# Fitting a minibinder to endoribonuclease YbeY

How can a small protein cover exposed hydrophobic side chains while accommodating the charges scattered among them? That is the problem posed by this site on endoribonuclease YbeY from the Parcubacteria group. It spans a helix bearing leucine and phenylalanine, strands carrying both acidic and basic groups, and a proline-rich loop.

Target sequence: MIRVIVRSKYRKYEKLEKEVRKAARAALGFLGKDNVSVEVNLVGNGEIKNLNRKFRKKNKVANVLSFSEPTGFPHPESRLCLLGEIYLAPDRVRAEGEELGRLAVHGVLHLLGFSHSREGDKMKMEKLEEKING

Starting minibinder, 92 residues: MKKLKLSPEEKKKDVEFLIEKIEIKAEVLFGQLQKEAKKLVKELEKNKDNLTEEVIEKLAEKVEKIKEKFKNVKESELRLFNYAIEVLKRIA

In silico complex, binder last:
């Protein structure tokens, strides 16, 4: 079972939740994940800017942030393994000419340990993103 | 699972993760819940080097009081505090 929980901080983002849920679920399914859950939070530019400033380790401007759950921390309300939390800023994604579903996939890949700084992981991320875009 | 005995270093590591999780979630909480989350971070930071059973129980009591104060908000908004109590009980 794959569970993707999508929450919107603002009502104007609620119409985007279905698209985000579908993209994140598709990424997890493509990677053969099972018995997992992911939380995706749709937030404003202010919130993601604050998160990026306070918790970032990198120079690039983020439109998506991922925070992994440590191994062995049970979630009391779920039998599924919680992978972590993704934060997306829909207004920033659109202003940058990106697609929200693509950034949801990107966030899932980061939760699973892929990163741009590793050569093999970068190639896998690009291939998955191409498949979903195509 | 019947617990492993955690060393003081392991308890501190778990509380440091809890602090980070609360700090992240606090950036997206509203109003008084955001303020309570930030206060909880300060209490956890203050005590993370002295996590006796008595200190952990008092911290858990503070989180329970937050949940009771805001019992009329959406359950999804209180999930952070449920998580916090579970971590504190685990390391107690």
């Amino acid at each position: 079972m794959i569970r993707v929980i999508v929450r919107s901080k603002y009502r104007k983002y609620e119409k985007l939740e279905k698209e985000v849920r579908k993209a994140a679920r598709a990424a997890l399914g493509f990677l053969g994940k099972d018995n997992v859950s992911v939380e995706v939070n749709l937030v404003g530019n202010g919130e993601i800017k604050n998160l990026n400033r306070k918790f970032r380790k990198k120079n690039k401007v983020a439109n998506v942030l991922s925070f992994s759950e440590p191994t062995g921390f049970p979630h009391p309300e779920s039998r599924l393994c919680l992978l972590g939390e993704i934060y997306l800023a829909p207004d920033r994604v659109r202003a940058e000419g990106e697609e929200l579903g693509r950034l949801a996939v990107h966030g899932v890949l980061h939760l699973l340990g892929f990163s741009h700084s590793r050569e093999g992981d970068k190639m896998k991320m690009e291939k998955l993103e191409e498949k979903i875009n195509g | 699972m019947k617990k492993l005995k955690l060393s003081p270093e392991e308890k501190k590591k778990d509380v440091e993760f809890l602090i980070e999780k609360i700090e992240i979630k606090a950036e997206v909480l509203f109003g008084q819940l955001q303020k309570e989350a930030k206060k909880l971070v300060k209490e956890l930071e203050k005590n993370k080097d002295n996590l006796t059973e008595e200190v952990i129980e008092k911290l858990a009591e503070k989180v329970e009081k937050i949940k009771e104060k805001f019992k009329n908000v959406k359950e999804s908004e209180l999930r952070l505090f449920n998580y916090a109590i579970e971590v504190l009980k685990r390391i107690a």

All structures and binding outcomes here come from computation, and none has been measured. Each variant is built on and compared with the current lead, the best design so far, which at first is the starting minibinder.

## Lys25 to Arg

Problem: Does it matter which basic side chain occupies position 25, in the binder's first helix?

Solution: Predicted binding is about the same, so lysine stays. Arginine keeps the salt bridge to target Glu39 and adds one to Glu85, but it remains near the target's positive Arg7.

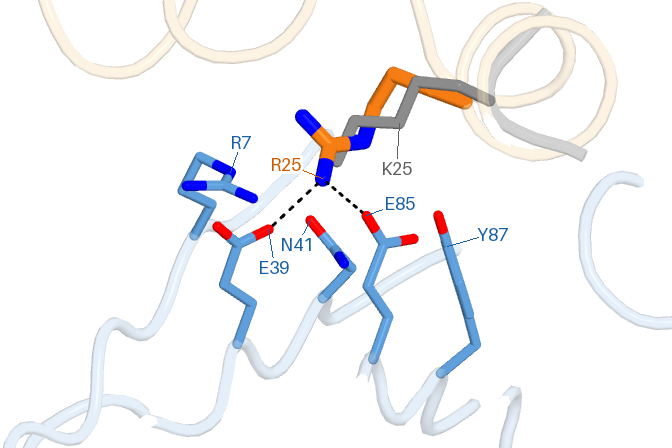
Lys25 to Arg, with the old side chain in gray, the new one in orange, and target residues including Arg7, Glu39 and Glu85 in blue. Only one of the repeated predictions is pictured each time, with dashes for its possible hydrogen bonds; the text goes by what most predictions agree on, which may be fewer bonds.

## Phe17 to Val

Problem: What happens when the ring of Phe17, in helix 1, gives way to a small, branched valine?

Solution: The variant scores level with the current lead and is set aside. Valine still touches target Pro70 and Phe73, although both it and binder Tyr83 lose their packing against target Glu69. The ring appears dispensable.

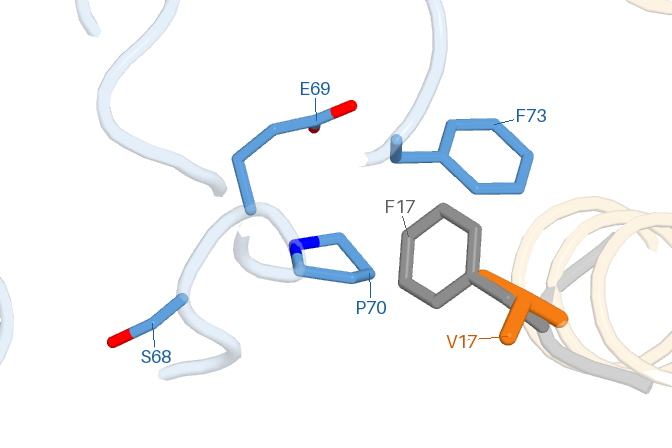
Phe17 to Val, beside target Glu69, Pro70 and Phe73.

## Asp14 to Tyr and Phe17 to Ala

Problem: How does helix 1 fare with tyrosine at 14 and alanine at 17 together?

Solution: The pair comes out ahead in the prediction and becomes the current lead. Tyr14 lies against target Phe73, as aspartate did, while Ala17 keeps Pro70 and Phe73 but loses Glu69. An aromatic ring may suit Phe73 better than a carboxylate does, but neither replacement is tested alone, so neither can take the credit.

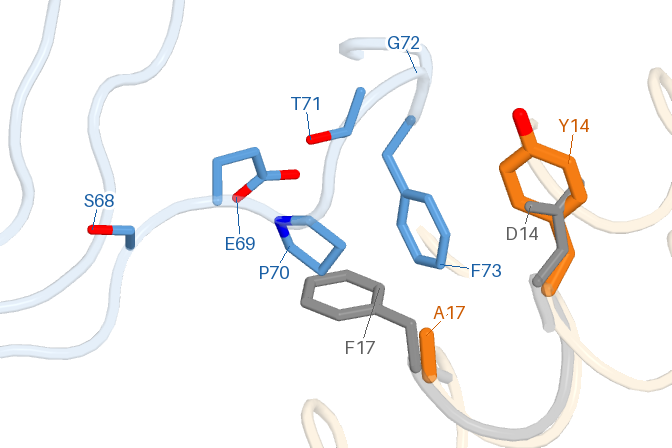
Asp14 to Tyr and Phe17 to Ala, along target residues Ser68 through Phe73.

## Glu77 to Gly

Problem: What follows from removing the side chain of binder Glu77, in helix 4?

Solution: The prediction hardly moves, and glutamate is retained. It only grazes target Arg7, and glycine makes no lasting contact. New contacts elsewhere, including those of binder Leu4 and Tyr14 with target Pro74, bring no net benefit.

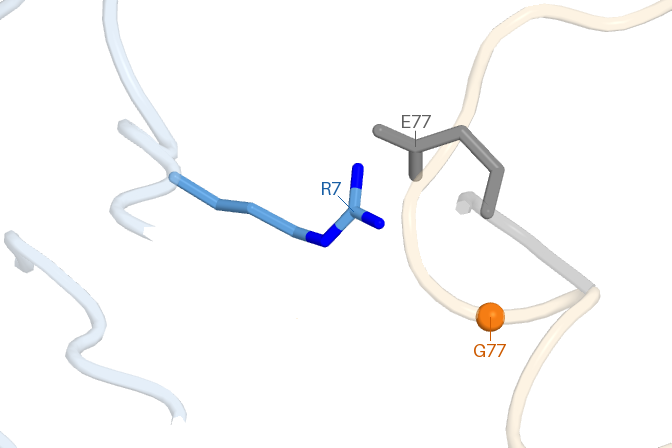
Binder Glu77 to Gly, near target Arg7.

## Ile24 to Leu

Problem: Leucine is an isomer of isoleucine. How does this replacement in helix 1 affect the design?

Solution: Predicted binding is weaker, so Ile24 stays. Isoleucine nestles among target Leu51, Phe55, Phe67 and Tyr87. Leucine loses Leu51, and binder Glu23 parts from target Phe55. This hydrophobic patch seems sensitive to where a side chain branches.

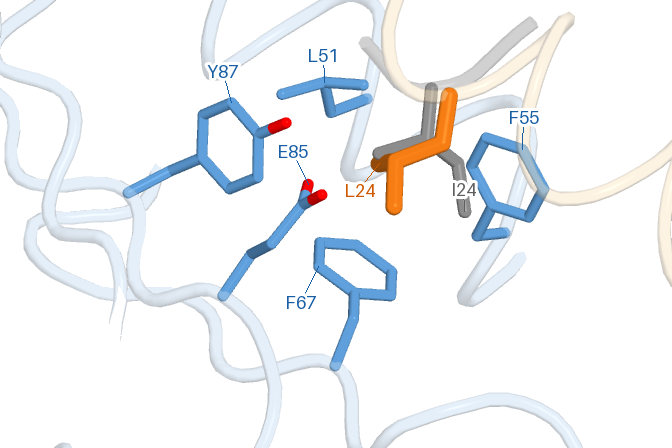
Ile24 to Leu, among target Leu51, Phe55, Phe67 and Tyr87.

## Glu27 to Arg and Val28 to Tyr

Problem: What do a charge reversal at 27 and a ring at 28 do to the end of helix 1?

Solution: This variant falls far behind in the prediction and is dropped. In the current lead, Glu27 touches target Leu51 and pairs with Lys54, while Val28 meets target Val43 and Tyr87. The variant cannot be placed reliably, so its contacts are unknown. Repulsion from Lys54 and crowding at 28 are both plausible, but their effects cannot be separated.

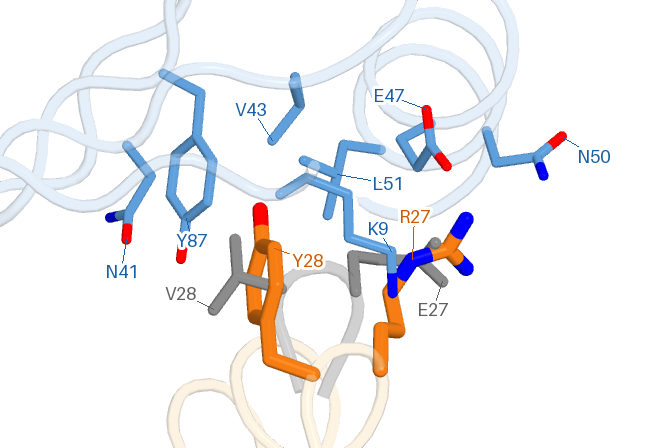
Glu27 to Arg and Val28 to Tyr, with target residues including Val43, Leu51 and Tyr87.

## Glu27 to Asp

Problem: What if position 27 keeps its negative charge on a shorter side chain?

Solution: The two designs score about equally, and Glu27 remains. Aspartate preserves the salt bridge to target Lys54 and trades contact with Leu51 for a hydrogen bond to Asn50, apparently an even exchange.

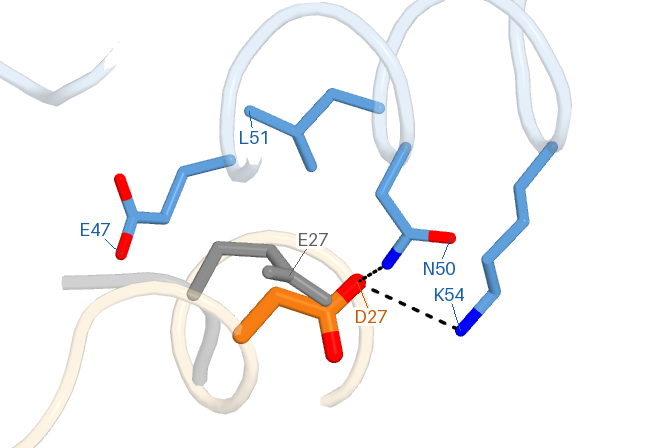
Glu27 to Asp, beside target Asn50, Leu51 and Lys54.

## Ile24 to Phe

Problem: How does position 24 respond to a larger, aromatic side chain?

Solution: Phenylalanine is predicted to diminish binding sharply and is rejected. It touches target Leu51, Phe55, Phe67 and Tyr87 just as isoleucine does, so the contacts alone do not explain the loss. Taken with leucine, it suggests that shape matters here beyond hydrophobicity.

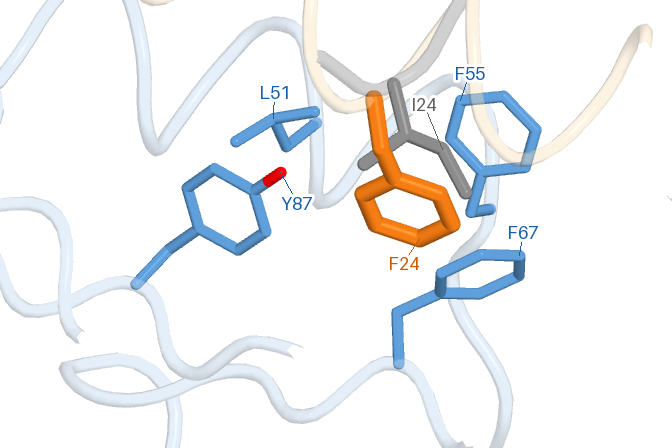
Ile24 to Phe, among target Leu51, Phe55, Phe67 and Tyr87.

## Glu20 to Asp

Problem: Does shortening the acid at position 20 of helix 1 make a difference?

Solution: Predicted binding holds steady, and the current lead stands. Either acid rests against target Phe55. Binder Glu23 gains a salt bridge to target Lys54 as binder Glu27 loses its own, perhaps balancing out.

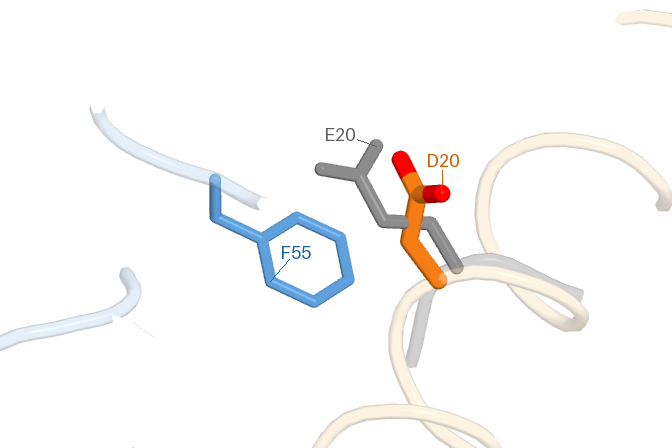
Glu20 to Asp, next to target Phe55.

## Glu77 to Lys

Problem: What is the effect of reversing the charge at binder position 77?

Solution: The variant roughly ties with the current lead and is not kept. Lysine finds no steady partner in place of glutamate's glancing contact with target Arg7. As with glycine, the position seems to contribute little in this design.

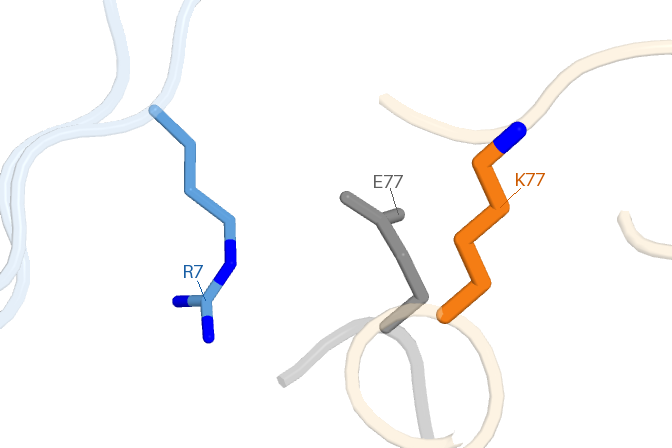
Binder Glu77 to Lys, near target Arg7.

## Glu27 to Tyr

Problem: How does an uncharged aromatic residue compare with the acid at 27?

Solution: There is little change in the prediction, so glutamate stays. Tyrosine gives up the salt bridge to target Lys54 but lies across Asn50, Leu51 and Phe55, and its backbone hydrogen bonds to Lys9. Broader packing may compensate for the lost charge pair.

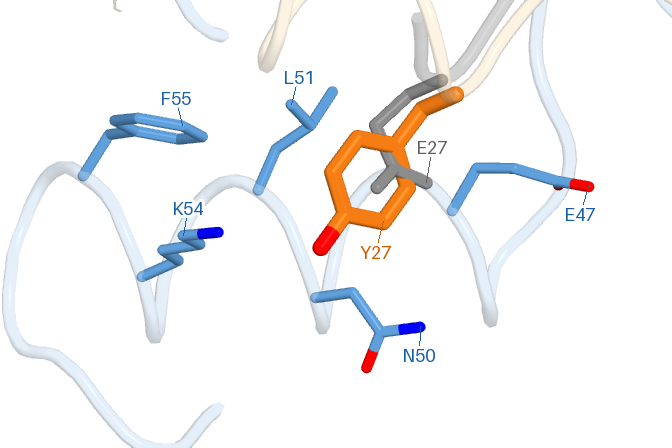
Glu27 to Tyr, beside target Asn50, Leu51, Lys54 and Phe55.

## Glu86 to Leu

Problem: What happens when Glu86, in helix 4, becomes a nonpolar leucine?

Solution: Predicted binding is stronger, and Leu86 joins the current lead. Glutamate touches target Pro74 and Pro76, whereas leucine touches only Pro74; binder Tyr14 also settles against target Gly72. The contacts do not clearly explain the gain, though removing a charge beside nonpolar prolines may lower the cost of shedding water.

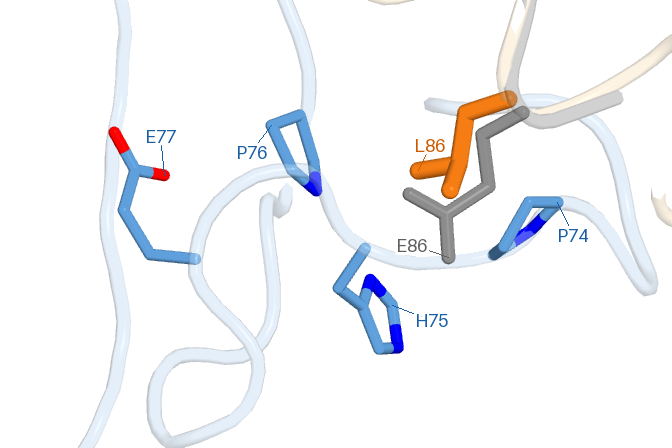
Glu86 to Leu, beside target Pro74, His75 and Pro76.

## Lys25 to Arg, with Leu86 present

Problem: With helix 1 and helix 4 both altered, how does arginine fare at 25?

Solution: It scores on a par with lysine, which is retained. Arginine adds a salt bridge to target Glu85 but gives up a hydrogen bond to Asn41, and the like charge of Arg7 is still close.

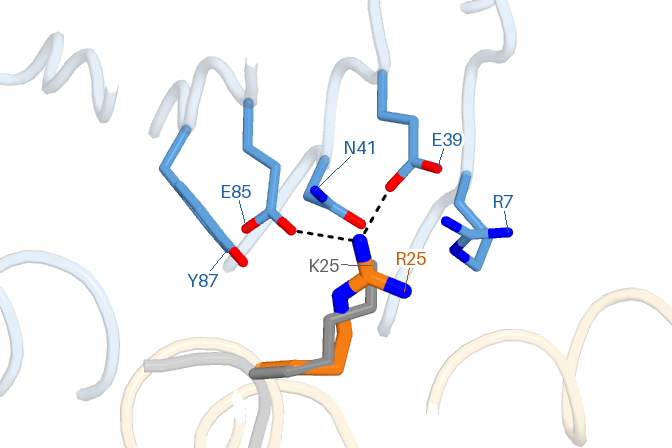
Lys25 to Arg, with target Arg7, Glu39, Asn41 and Glu85.

## Val28 to Ala

Problem: What comes of trimming Val28, at the end of helix 1, to a methyl group?

Solution: The replacement is predicted to boost binding and is carried forward. Alanine meets target Asn41 in place of Val43 and Tyr87. Binder Leu29 gains a backbone hydrogen bond to target Lys9, and binder Lys25 is no longer close to target Arg7. A smaller side chain may let this end of the helix sit more comfortably against the strands.

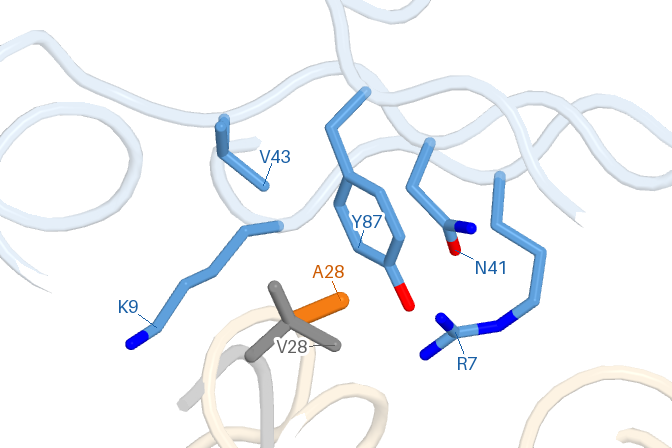
Val28 to Ala, with target Lys9, Asn41, Val43 and Tyr87.

## Lys25 to Arg, with Ala28 present

Problem: Does having alanine one turn away alter the choice between lysine and arginine?

Solution: Predicted binding is again essentially unchanged, and Lys25 stays. Lysine now pairs with both target Glu39 and Glu85. Arginine does the same while bringing positive charge back beside Arg7, so its extra reach offers no evident advantage.

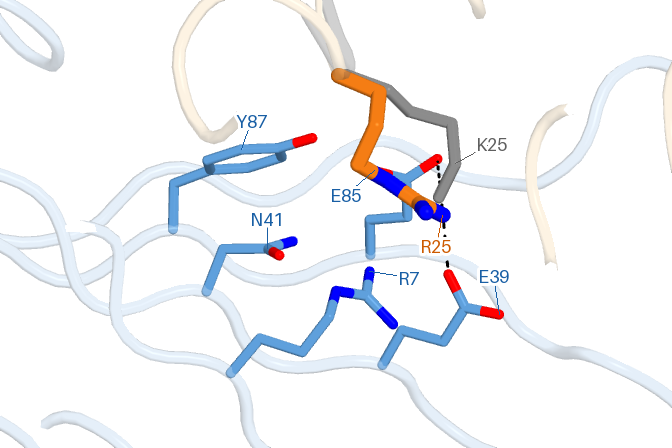
Lys25 to Arg, near target Arg7, Glu39 and Glu85.

## Tyr83 to His

Problem: How does a smaller, more polar ring serve at position 83 of helix 4?

Solution: The variant scores above the current lead and takes its place. Histidine keeps the hydrogen bond to target Glu69 and the contact with Pro76. It loses packing against Glu69 and Phe73 but adds a hydrogen bond to the backbone of Pro74. Its ring nitrogens may match this loop's polar groups better than tyrosine's hydroxyl does.

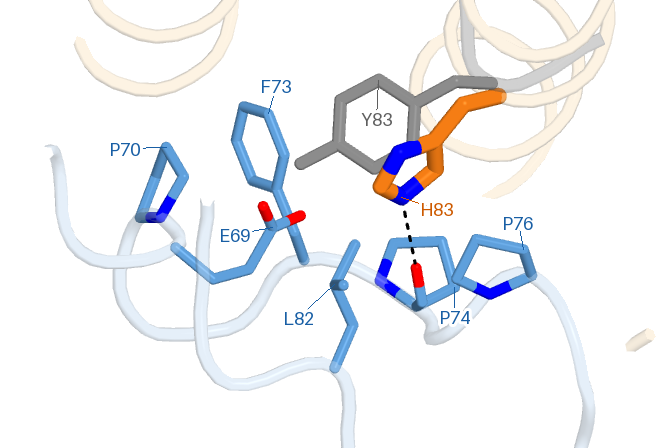
Tyr83 to His, with target Glu69, Phe73, Pro74 and Pro76.

## Ala28 to Arg

Problem: What does a long, positive side chain do at position 28?

Solution: Predicted binding is much weaker, so alanine remains. In the current lead, Ala28 touches target Asn41 and Tyr87, and its backbone hydrogen bonds to Arg7. Arginine gains a hydrogen bond to Asn41 but loses both the Tyr87 contact and the bond to Arg7, pressing against that positive residue instead. Bulk and repulsion probably both contribute.

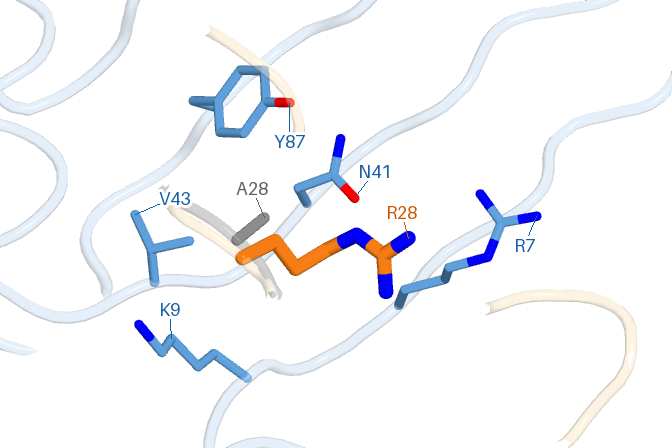
Ala28 to Arg, beside target Arg7, Asn41 and Tyr87.

## Ala28 to Pro

Problem: How does compact, uncharged proline fare in the same place?

Solution: It comes out behind in the prediction and is discarded. Proline keeps target Tyr87 but loses Asn41 and the backbone bond to Arg7, while binder Leu29 loses its bond to target Lys9. The ring likely constrains the backbone in a way that disfavors those bonds.

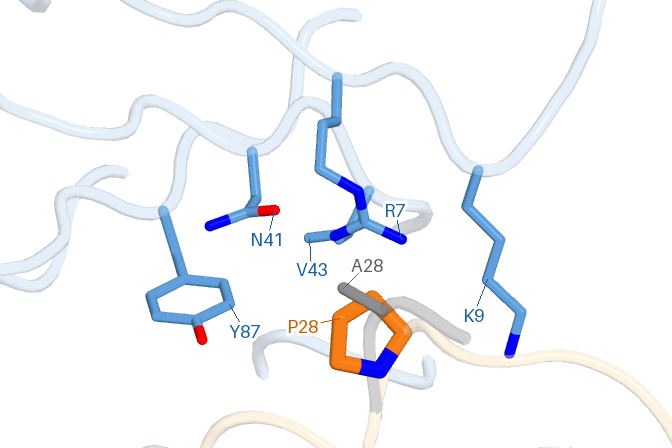
Ala28 to Pro, with target Arg7, Lys9, Asn41 and Tyr87.

## Leu18 to Arg

Problem: What happens when nonpolar Leu18, in helix 1, becomes arginine?

Solution: The variant scores far below the current lead, and leucine is kept. Arginine exchanges contact with target Phe73 for a salt bridge to Glu69, and the binder shifts. Binder Glu20 leaves target Phe55, and binder Lys21 leaves target Phe73. The new charge pair apparently cannot repay the disturbed packing.

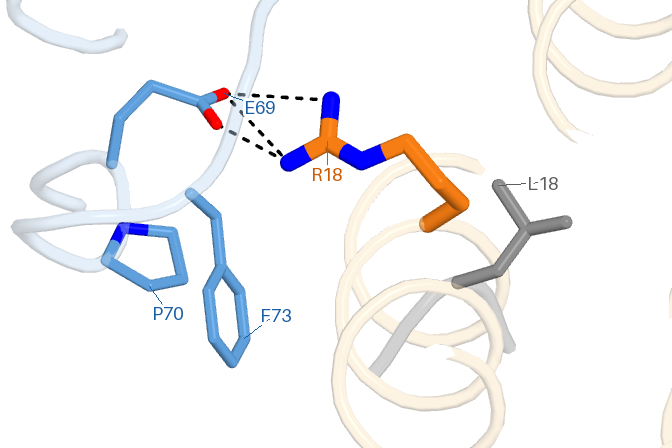
Leu18 to Arg, beside target Glu69, Pro70 and Phe73.

## The resulting design

The best design carries Asp14 to Tyr, Phe17 to Ala, Val28 to Ala, Tyr83 to His and Glu86 to Leu. It comes out far ahead of the start in the prediction, with a confidently modelled interface.

Final sequence: MKKLKLSPEEKKKYVEALIEKIEIKAEALFGQLQKEAKKLVKELEKNKDNLTEEVIEKLAEKVEKIKEKFKNVKESELRLFNHAILVLKRIA

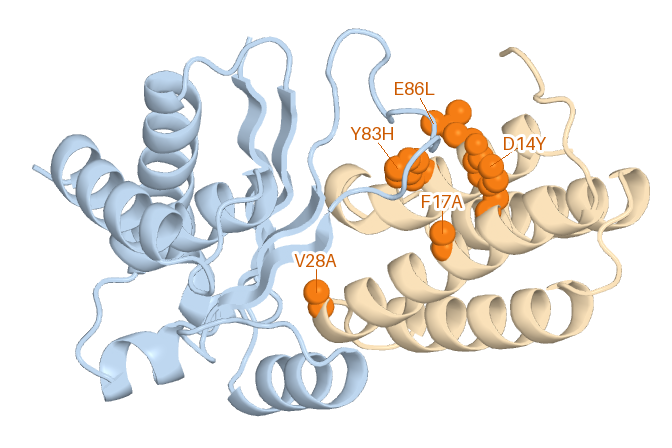
The final complex, with the target in pale blue, the binder in pale orange and side chains that differ from the start as orange spheres.

## What this target wants from a binder

The predictions favor close-fitting, largely nonpolar contact in two areas. At binder position 24, isoleucine suits the patch of target Leu51, Phe55, Phe67 and Tyr87 better than leucine or phenylalanine. Around target Phe73, the favored arrangement combines binder Tyr14, Ala17, Leu18 and Val87. Further along that loop, the predictions prefer a hydrogen-bonding histidine at binder position 83 and leucine over glutamate at 86, although Leu86 has no steady target contact in the final model.

At binder position 28 they favor small alanine, with the backbone here and at Leu29 bonding to target Arg7 and Lys9. Binder Lys21, Lys25 and Arg79 supply positive partners for the target's acidic group of Glu39, Glu69 and Glu85, and lysine or arginine serves equally at 25. Binder positions 20, 27 and 77 tolerate the single replacements tried.

The predictions argue against reshaping Ile24, placing arginine or proline at 28, or trading the nonpolar contact of Leu18 for a salt bridge.